The binder covered the substrate cleft of dihydrofolate reductase, a groove lined with leucines and aromatic rings and rimmed by polar loops. Its first helix lay in the groove, while its second and fourth rested along the edges. All structures and binding effects here were predicted by computer, and none was measured.

Target sequence: MFIMIGAMSKNNCVGKNNSLPWNIPSDLQFFKQNTERKTVIMGWNTYISLHQRPLPNRENIVLVKDDFQVDDLRGYKTDGFLFLTYGEIIDYELSMPEMEFFVIGGPKTWDLFRGKYDKAIISRVQVDIEDGDAFVADRCFEGLVLRNSVHPPNELDIVNDDYRYMIWYYQKK

Starting binder: MSLSSFAYIEQNAADIFRSPSFWFFLFVNFGGYMSDETEEKLKKLLDKVKKGEFTEEDEEEAKENFVEVILRVLS

Predicted starting complex, target first:
């Protein structure tokens, strides 16, 4: 199954001009709890921002375009990464019906998988960011309905979070 | 902080590493995940920020050590 996972403001903001729109450090532990020992799918920009280091204890898939050449990464060590096209990812998920595939972003990658999600797990930051420059399109949630909204787990230390956030669980209609 | 927010920092938000408040956030929230070596490197970088001596090379070092901290949290 495909699961969207991410953090965004009430108005779907994930970034603003040369700054984060908010800091919620406890959410990184929540992300770990959901994704550890699972499969994660990331876009190219996320892959580069990790300095080409895979998230530990996970299968790491990098989404690539259909014209991607393996030789373009000559000298690259592939330990912990799979480079798959959209079609190859869809085929892989179909071959593994009980397997959870977490689409971890960014916004363009989430948009590409629109209509394919079985679930979404969204850390919804309780603020509107109007001066942002990176947003998740509303259509990313097509075919999903909000099932419930819960507080972050009690073991997470939220003392230094900029804003309150809730975990919004979406599921397929 | 999500990984989508992290990707945004790497691409667009180089100025965040010039903010002392971001460094306070980093040490308070993630200091327990830092190795002694990583913590020492990041403290030296913070000192350069405070002195107005923070270079593009220091920015790249900050990004690299920030990735190391994030990966240790996710371990």
């Amino acid at each position: 199954m495909f699961i969207m996972i991410g953090a965004m403001s009430k108005n779907n903001c994930v970034g603003k001009n040369n700054s984060l729109p908010w800091n919620i450090p406890s959410d990184l532990q929540f992300f770990k709890q959901n994704t550890e020992r699972k499969t994660v799918i990331m876009g190219w920009n996320t892959y580069i921002s990790l300095h080409q280091r895979p998230l530990p204890n996970r299968e790491n898939i990098v989404l690539v375009k259909d014209d991607f050449q393996v030789d373009d990464l000559r000298g690259y060590k592939t330990d912990g990464f799979l480079f798959l096209t959209y079609g190859e990812i869809i085929d892989y998920e179909l071959s593994m019906p009980e397997m959870e595939f977490f689409v971890i972003g960014g916004p363009k990658t989430w948009d590409l998988f629109r209509g394919k999600y079985d679930k979404a797990i969204i850390s919804r930051v309780q603020v509107d960011i109007e001066d942002g420059d990176a947003f998740v399109a509303d259509r990313c949630f097509e075919g999903l309905v909000l099932r419930n909204s819960v507080h972050p787990p009690n073991e997470l230390d939220i003392v230094n979070d900029d804003y309150r956030y809730m975990i919004w669980y979406y599921q397929k209609k | 902080m999500s990984l989508s927010s992290f990707a945004y920092i790497e691409q667009n938000a180089a100025d965040i590493f010039r903010s002392p408040s971001f460094w306070f956030f980093l040490f308070v929230n993630f200091g327990g995940y830092m190795s002694d070596e990583t913590e020492e490197k990041l403290k030296k970088l913070l000192d350069k920020v405070k002195k107005g001596e923070f270079t593009e090379e220091d920015e790249e070092e900050a990004k690299e050590n920030f990735v190391e901290v994030i990966l240790r949290v996710l371990s």

Each mutant was built on the best binder so far, called the working design, and compared with it. Replaced residues always belonged to the binder, and their contact partners to the target.

## Position 30

The replacement p.Phe30Arg removed a second-helix ring that rested on target Pro25 and Leu28. In silico, it lowered affinity. Arginine found no lasting partner and the binder shifted, probably because a charged group suited this nonpolar patch poorly.

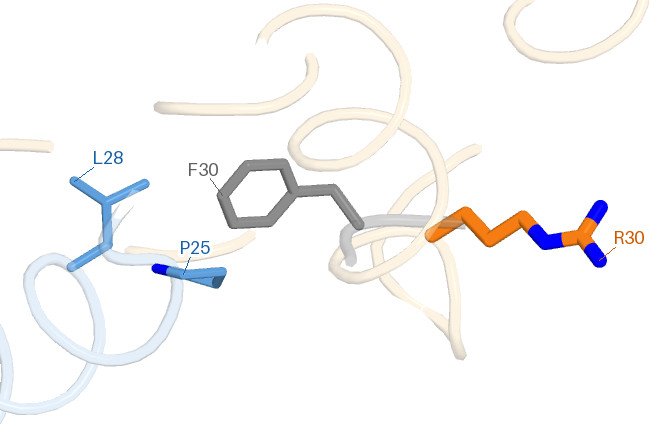
The p.Phe30Arg site, with the old side chain gray, the new one orange, and target Pro25 and Leu28 blue. Dashes in these pictures mark polar contacts in a single prediction; the description keeps to bonds found in a majority of the models.

## Positions 5 and 64

In p.Ser5Gln + p.Glu64Ser, the first-helix serine had only grazed target Val14, Leu20 and Trp22, and the fourth-helix glutamate His51. This mutant ranked far above the start in predicted binding and became the working design. Gln5 hydrogen-bonded to the backbones of Val14 and Trp22 and lay against Leu20 and Trp22, while Ser64 stayed peripheral. Glutamine's longer polar reach seemed the likelier cause, though neither replacement was tested alone.

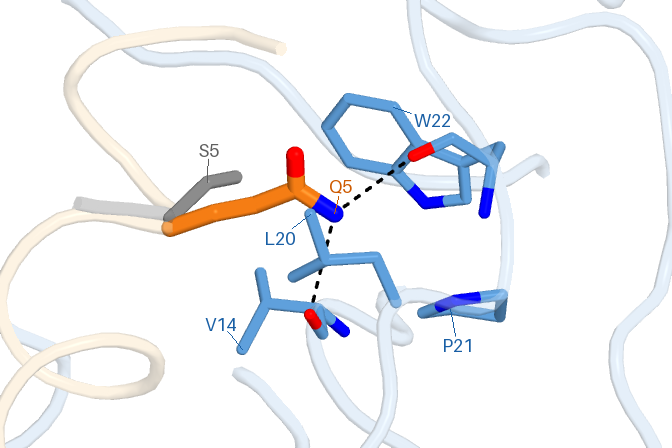
The p.Ser5Gln site beside target Val14, Leu20 and Trp22.

## Positions 1 and 9

Before p.Met1Tyr + p.Ile9Leu, the terminal methionine brushed target residues 23 to 25 and Leu28, and the first-helix isoleucine met Leu20. The pair left the modelled hold far looser. Tyr1 contacted Leu20 and hydrogen-bonded to Asn23 and Ile24, while Leu9 kept Leu20. Binder Ser4, Asp15 and Ile16 lost contacts, suggesting that the helix had been unsettled.

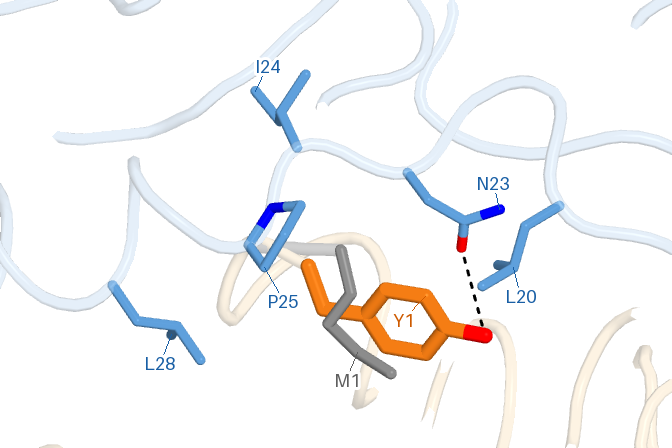
The p.Met1Tyr site near target Leu20, Asn23 and Ile24.

## Position 4

Next, p.Ser4Thr enlarged a first-helix serine that nestled against target Ala7 and hydrogen-bonded to its backbone. Computed affinity fell. Threonine kept that bond and reached Val14 and Trp110, but binder Gln5 lost its bond to target Val14. The extra methyl may have crowded a tight spot.

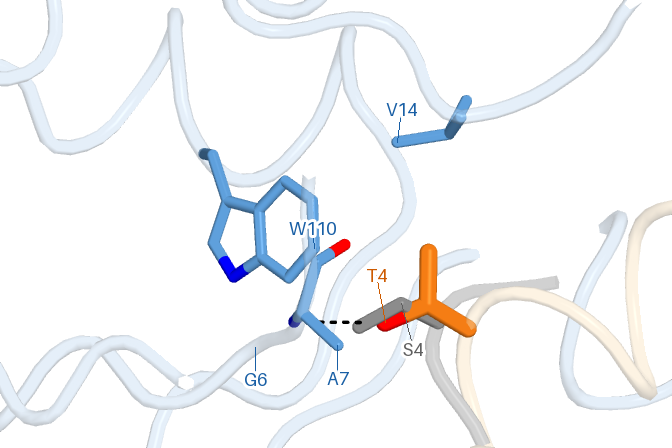
The p.Ser4Thr site among target Ala7, Val14 and Trp110.

## Position 10

With p.Glu10Lys, a first-helix residue lying against target Ser49 reversed its charge. The mutant's predicted binding ranked far below the working design's. Lysine made no stable contact, and binder Ser2, Ser4 and Gln5 lost interactions, so the reversal may have disturbed the seating of the whole helix.

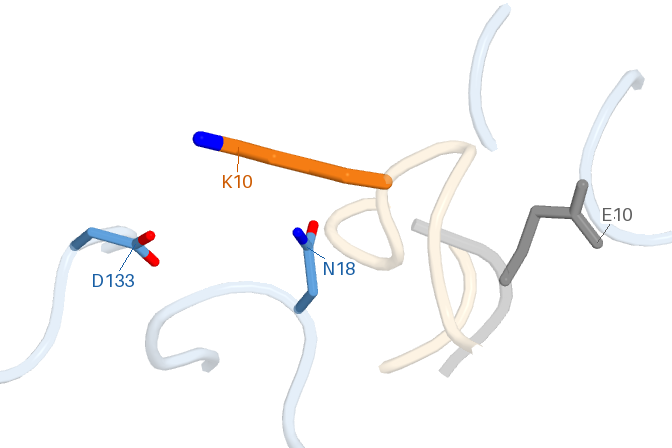
The p.Glu10Lys site with target Asn18 and Asp133, the old binder overlaid on the new pose.

## Positions 5 and 11

The pair p.Gln5Leu + p.Gln11Tyr replaced two first-helix glutamines, one bonded to target Val14 and Trp22, the other skimming Asn45. The predicted grip became much weaker. Leu5 retained only Leu20, and Tyr11 met target Ala134, which binder Tyr8 lost. Leucine's side chain cannot hydrogen-bond, but disturbing Tyr8 could also have contributed.

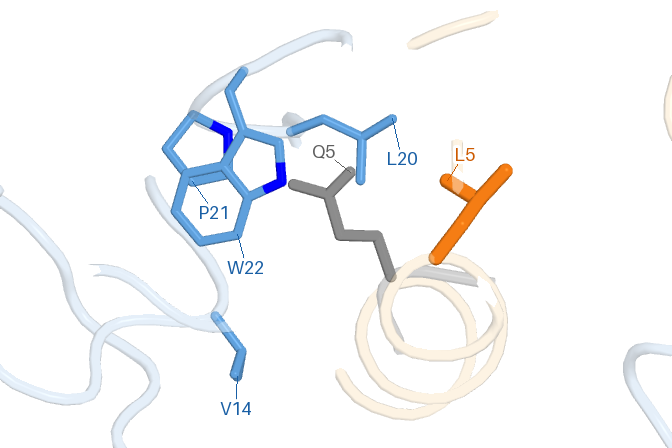
The p.Gln5Leu site beside target Val14, Leu20 and Trp22.

## Position 7

The replacement p.Ala7Val added bulk where the first helix touched target Asn45. In silico, affinity was about unchanged, and alanine stayed. Valine reached Thr46 and Ser49, but binder Ser4 and Gln5 each lost a bond to the target backbone, so gains and losses may have cancelled.

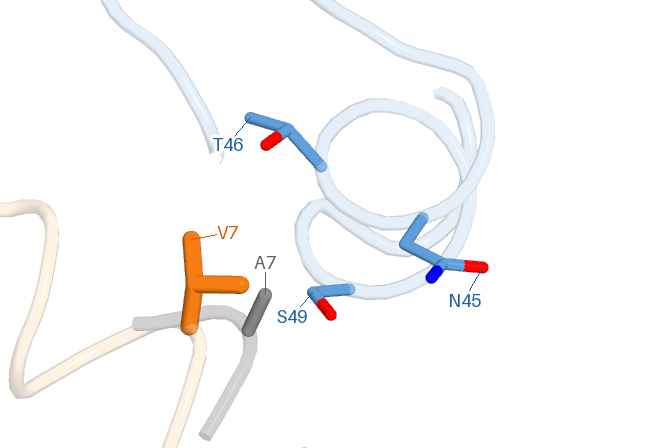
The p.Ala7Val site facing target Asn45, Thr46 and Ser49.

## Position 68

On the fourth helix, p.Glu68Asp shortened a side chain that formed a salt bridge with target Arg53. The mutant was predicted to rank below the working design. The bridge survived, so the contacts did not explain the drop, though aspartate's poorer fit in helices might.

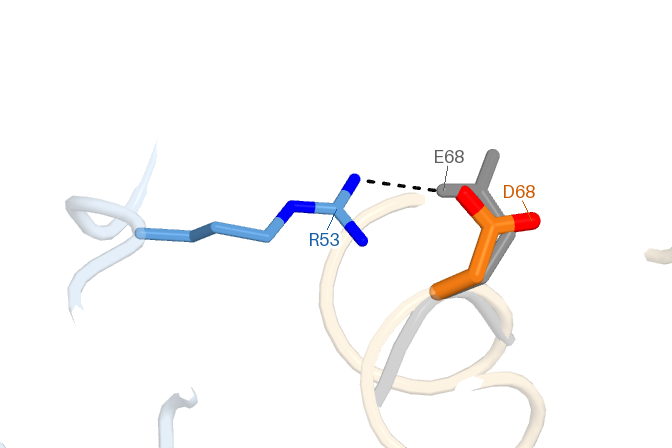
The p.Glu68Asp site opposite target Arg53.

## Position 15

In p.Asp15Leu, the outgoing first-helix aspartate had touched and hydrogen-bonded to target Asn18. The modelled hold stayed much as it was, and the replacement was not kept. Leucine still touched Asn18, which gained a bond from binder Asn12, perhaps compensating.

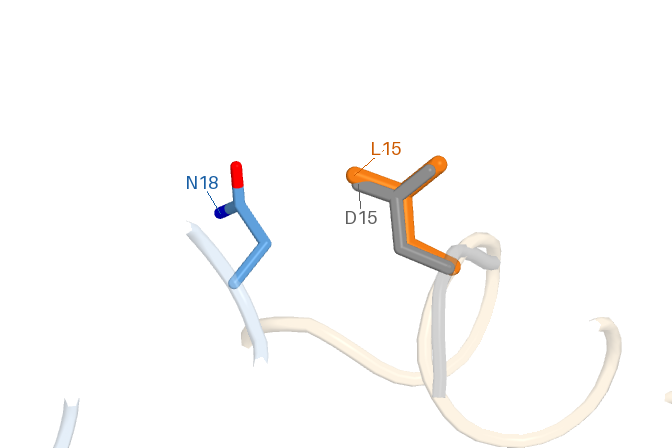
The p.Asp15Leu site beside target Asn18.

## Positions 2 and 28

The pair p.Ser2Tyr + p.Val28His altered a loop serine tucked against target Trp22 and Asp27, and a second-helix valine that hardly reached Asn160. Computed affinity dropped sharply. Tyr2 lay on Pro25 and Leu28 instead, and His28 hydrogen-bonded to Asn160. Binder Ser4 and Gln5 lost bonds to the target backbone, possibly because the ring outgrew serine's niche, though its effect was not isolated.

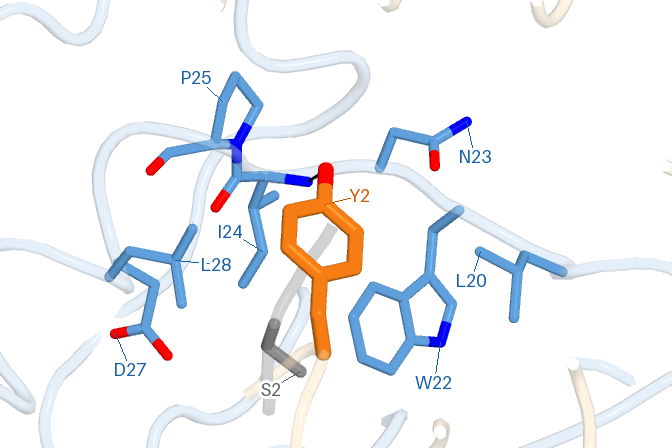
The p.Ser2Tyr site among target Trp22, Pro25, Asp27 and Leu28.

## Positions 10 and 75

Before p.Glu10Lys + p.Ser75Val, the glutamate met target Ser49, and the terminal serine made a backbone hydrogen bond with Lys32. In predicted binding, this mutant fell far below the working design. It could not be placed reliably, leaving its contacts unknown. The lysine had been damaging alone and may have sufficed here.

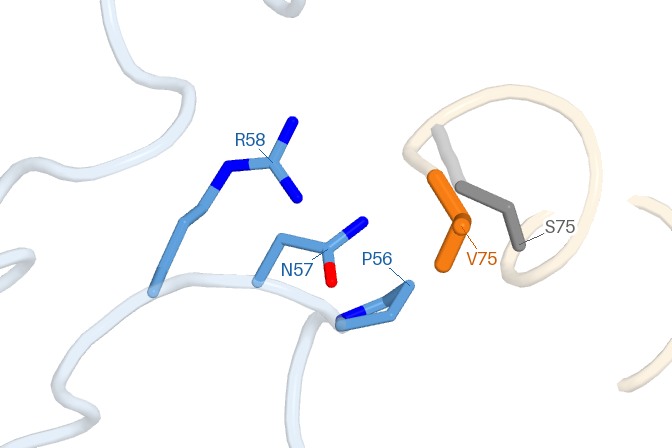
The p.Ser75Val site near target Pro56, Asn57 and Arg58, the mutant overlaid on the earlier pose.

## Position 3

Early in the first helix, p.Leu3Phe replaced a leucine that leaned on target Phe31. It tightened the predicted hold and joined the working design. The ring touched Phe31, Thr46, Leu50, Leu55 and Ile104, probably filling this largely hydrophobic pocket better. The gain came even though binder Glu68 lost its salt bridge.

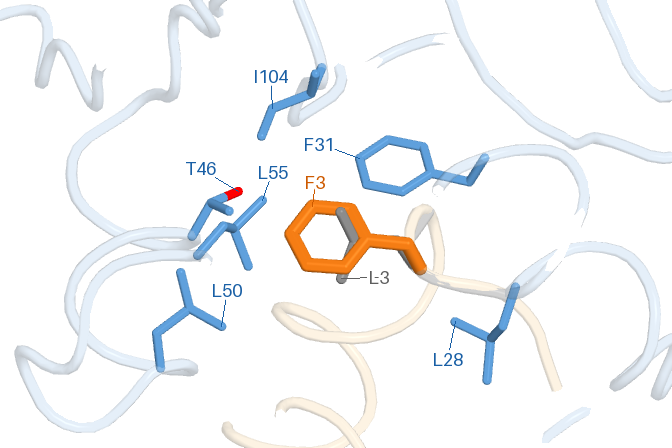
The p.Leu3Phe site among target Phe31, Thr46, Leu50, Leu55 and Ile104.

## Positions 60 and 68

The pair p.Glu60Ala + p.Glu68Asp trimmed two fourth-helix glutamates that only grazed target His51 and Arg53, respectively. In silico, affinity declined. Ala60 had no persistent partner, while Asp68 restored the salt bridge. That bridge apparently could not offset other costs, perhaps including binder Ser2's lost bond to target Asp27.

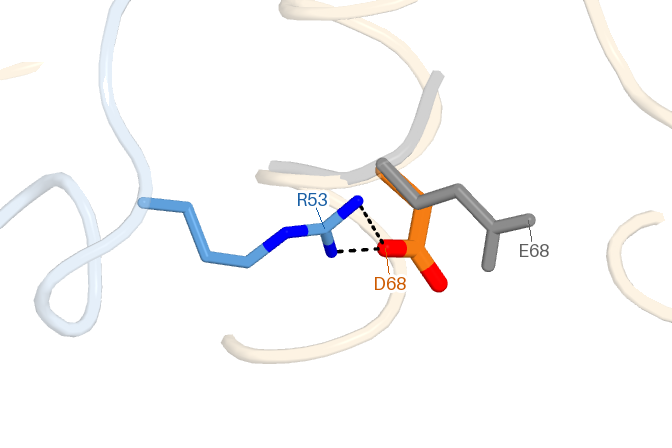
The p.Glu68Asp site of this pair, with target Arg53.

## Position 1

By the time of p.Met1Trp, the methionine lay against target Leu20 and Leu28 and made a backbone hydrogen bond with Asn23. The mutant ranked far below the working design in computed binding. Tryptophan kept those contacts and added backbone bonds to Trp22 and Ile24. However, binder Ser2, Phe3 and Gln5 each lost an interaction, suggesting that flexible methionine accommodated its neighbours better.

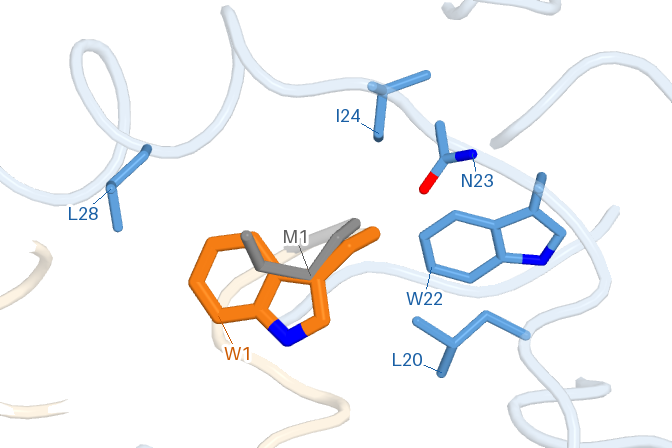
The p.Met1Trp site near target Leu20, Trp22, Ile24 and Leu28.

## Position 6

The replacement p.Phe6Tyr added a hydroxyl to a first-helix ring resting on target Leu50. The modelled grip loosened greatly. Tyrosine kept Leu50 and bonded to the backbone of Ser49, but binder Met1, Ser2 and Ala7 lost contacts. Making room for the hydroxyl may have nudged the helix.

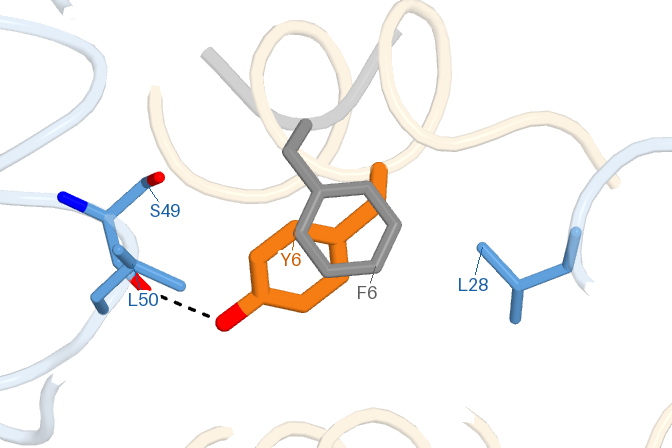
The p.Phe6Tyr site beside target Leu28, Ser49 and Leu50.

## Positions 4 and 6

In p.Ser4Glu + p.Phe6Tyr, the serine had bonded to target Ala7 and the ring had touched Leu50. Predicted affinity fell steeply. No dependable arrangement of the complex emerged. The tyrosine had already been costly alone, so any penalty for burying glutamate remained a guess.

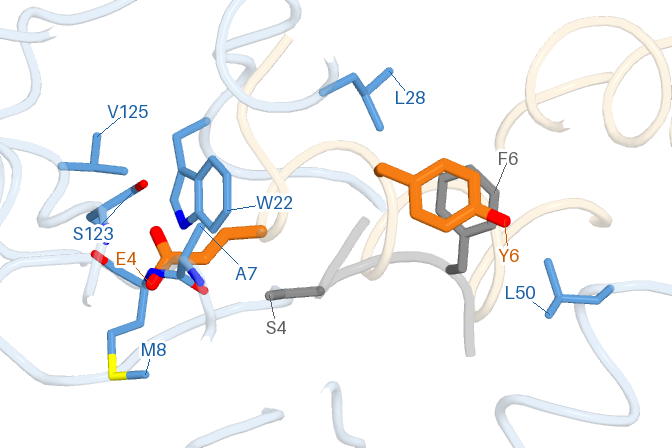
The p.Ser4Glu + p.Phe6Tyr sites with target Ala7, Trp22 and Leu50, the mutant overlaid on the earlier pose.

## Position 1 again

With p.Met1Thr, a short, branched residue replaced the methionine touching target Leu20, Asn23 and Leu28. Its expected binding ranked far below the working design's. Threonine sat elsewhere, against target Ile5, Asp27 and Phe31, with backbone bonds to Gly6 and Asp27. Like the aromatic replacements, it seemed a poor stand-in for a long, pliable side chain.

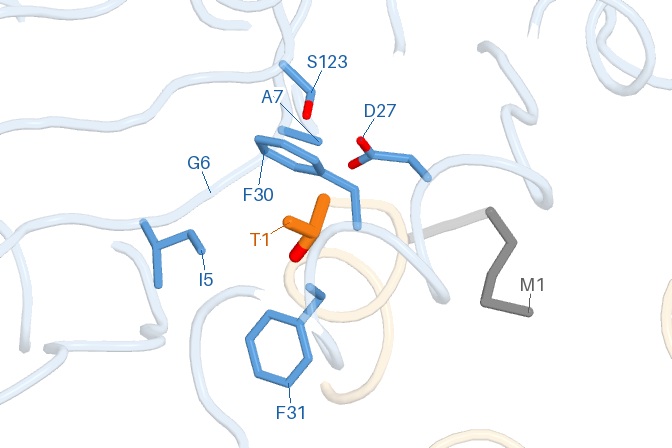
The p.Met1Thr site with target Ile5, Gly6, Asp27 and Phe31, the old binder overlaid on the new pose.

## Positions 8 and 74

Before p.Tyr8His + p.Leu74Met, the first-helix tyrosine hydrogen-bonded to target Asp133 and the backbones of Lys16, Asn18 and Ser19. The fourth-helix leucine met Leu28, Phe31, Lys32 and Arg58. The pair left the computed hold far looser. Met74 kept its partners and added Pro56, whereas His8 retained only Gly15 and Lys16. Losing tyrosine's network seemed the likelier cause, although the two were never separated.

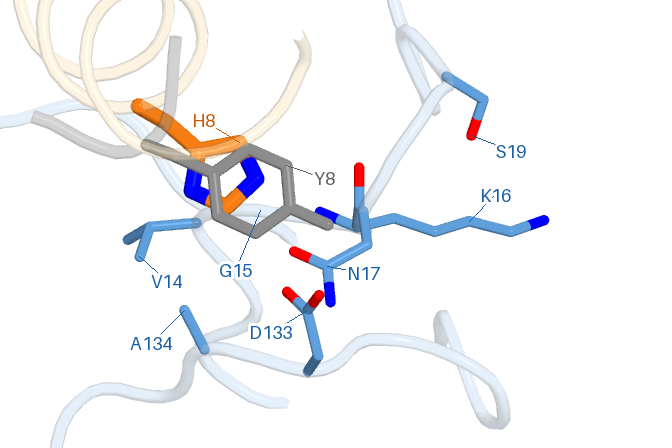
The p.Tyr8His site among target Gly15, Lys16, Ser19 and Asp133.

## What the predictions favored

The best design carried p.Leu3Phe + p.Ser5Gln + p.Glu64Ser. It ranked far above the start in predicted binding, with a confidently modelled interface.

Final binder: MSFSQFAYIEQNAADIFRSPSFWFFLFVNFGGYMSDETEEKLKKLLDKVKKGEFTEEDEEEAKSNFVEVILRVLS

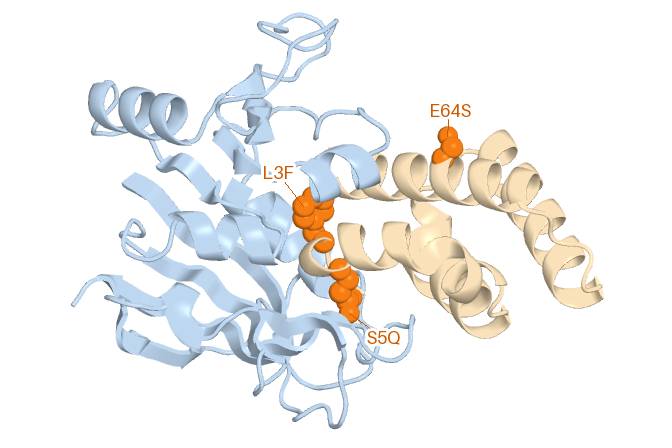
The final complex, with the target pale blue, the binder pale orange, and side chains differing from the start as orange spheres.

The predictions favored an interface carried by the binder's first ten residues. Position 3 suited an aromatic ring filling the pocket around target Phe31. Position 5 appeared to want glutamine's long amide, and position 8 tyrosine, both reaching the backbone of a target loop. Around them, the models preferred flexible methionine at 1, small serines at 2 and 4, phenylalanine without a hydroxyl at 6, and glutamate over lysine at 10. Farther out, they favored a nonpolar ring at 30 and glutamate over aspartate at 68, while 7 and 15 tolerated the hydrophobic replacements tried.

The changes to avoid were extra bulk at binder positions 1, 2 and 4, a short branched residue at 1, and positive charge at 10 or 30. New hydrogen bonds seldom improved predicted binding when they cost the first helix its existing contacts.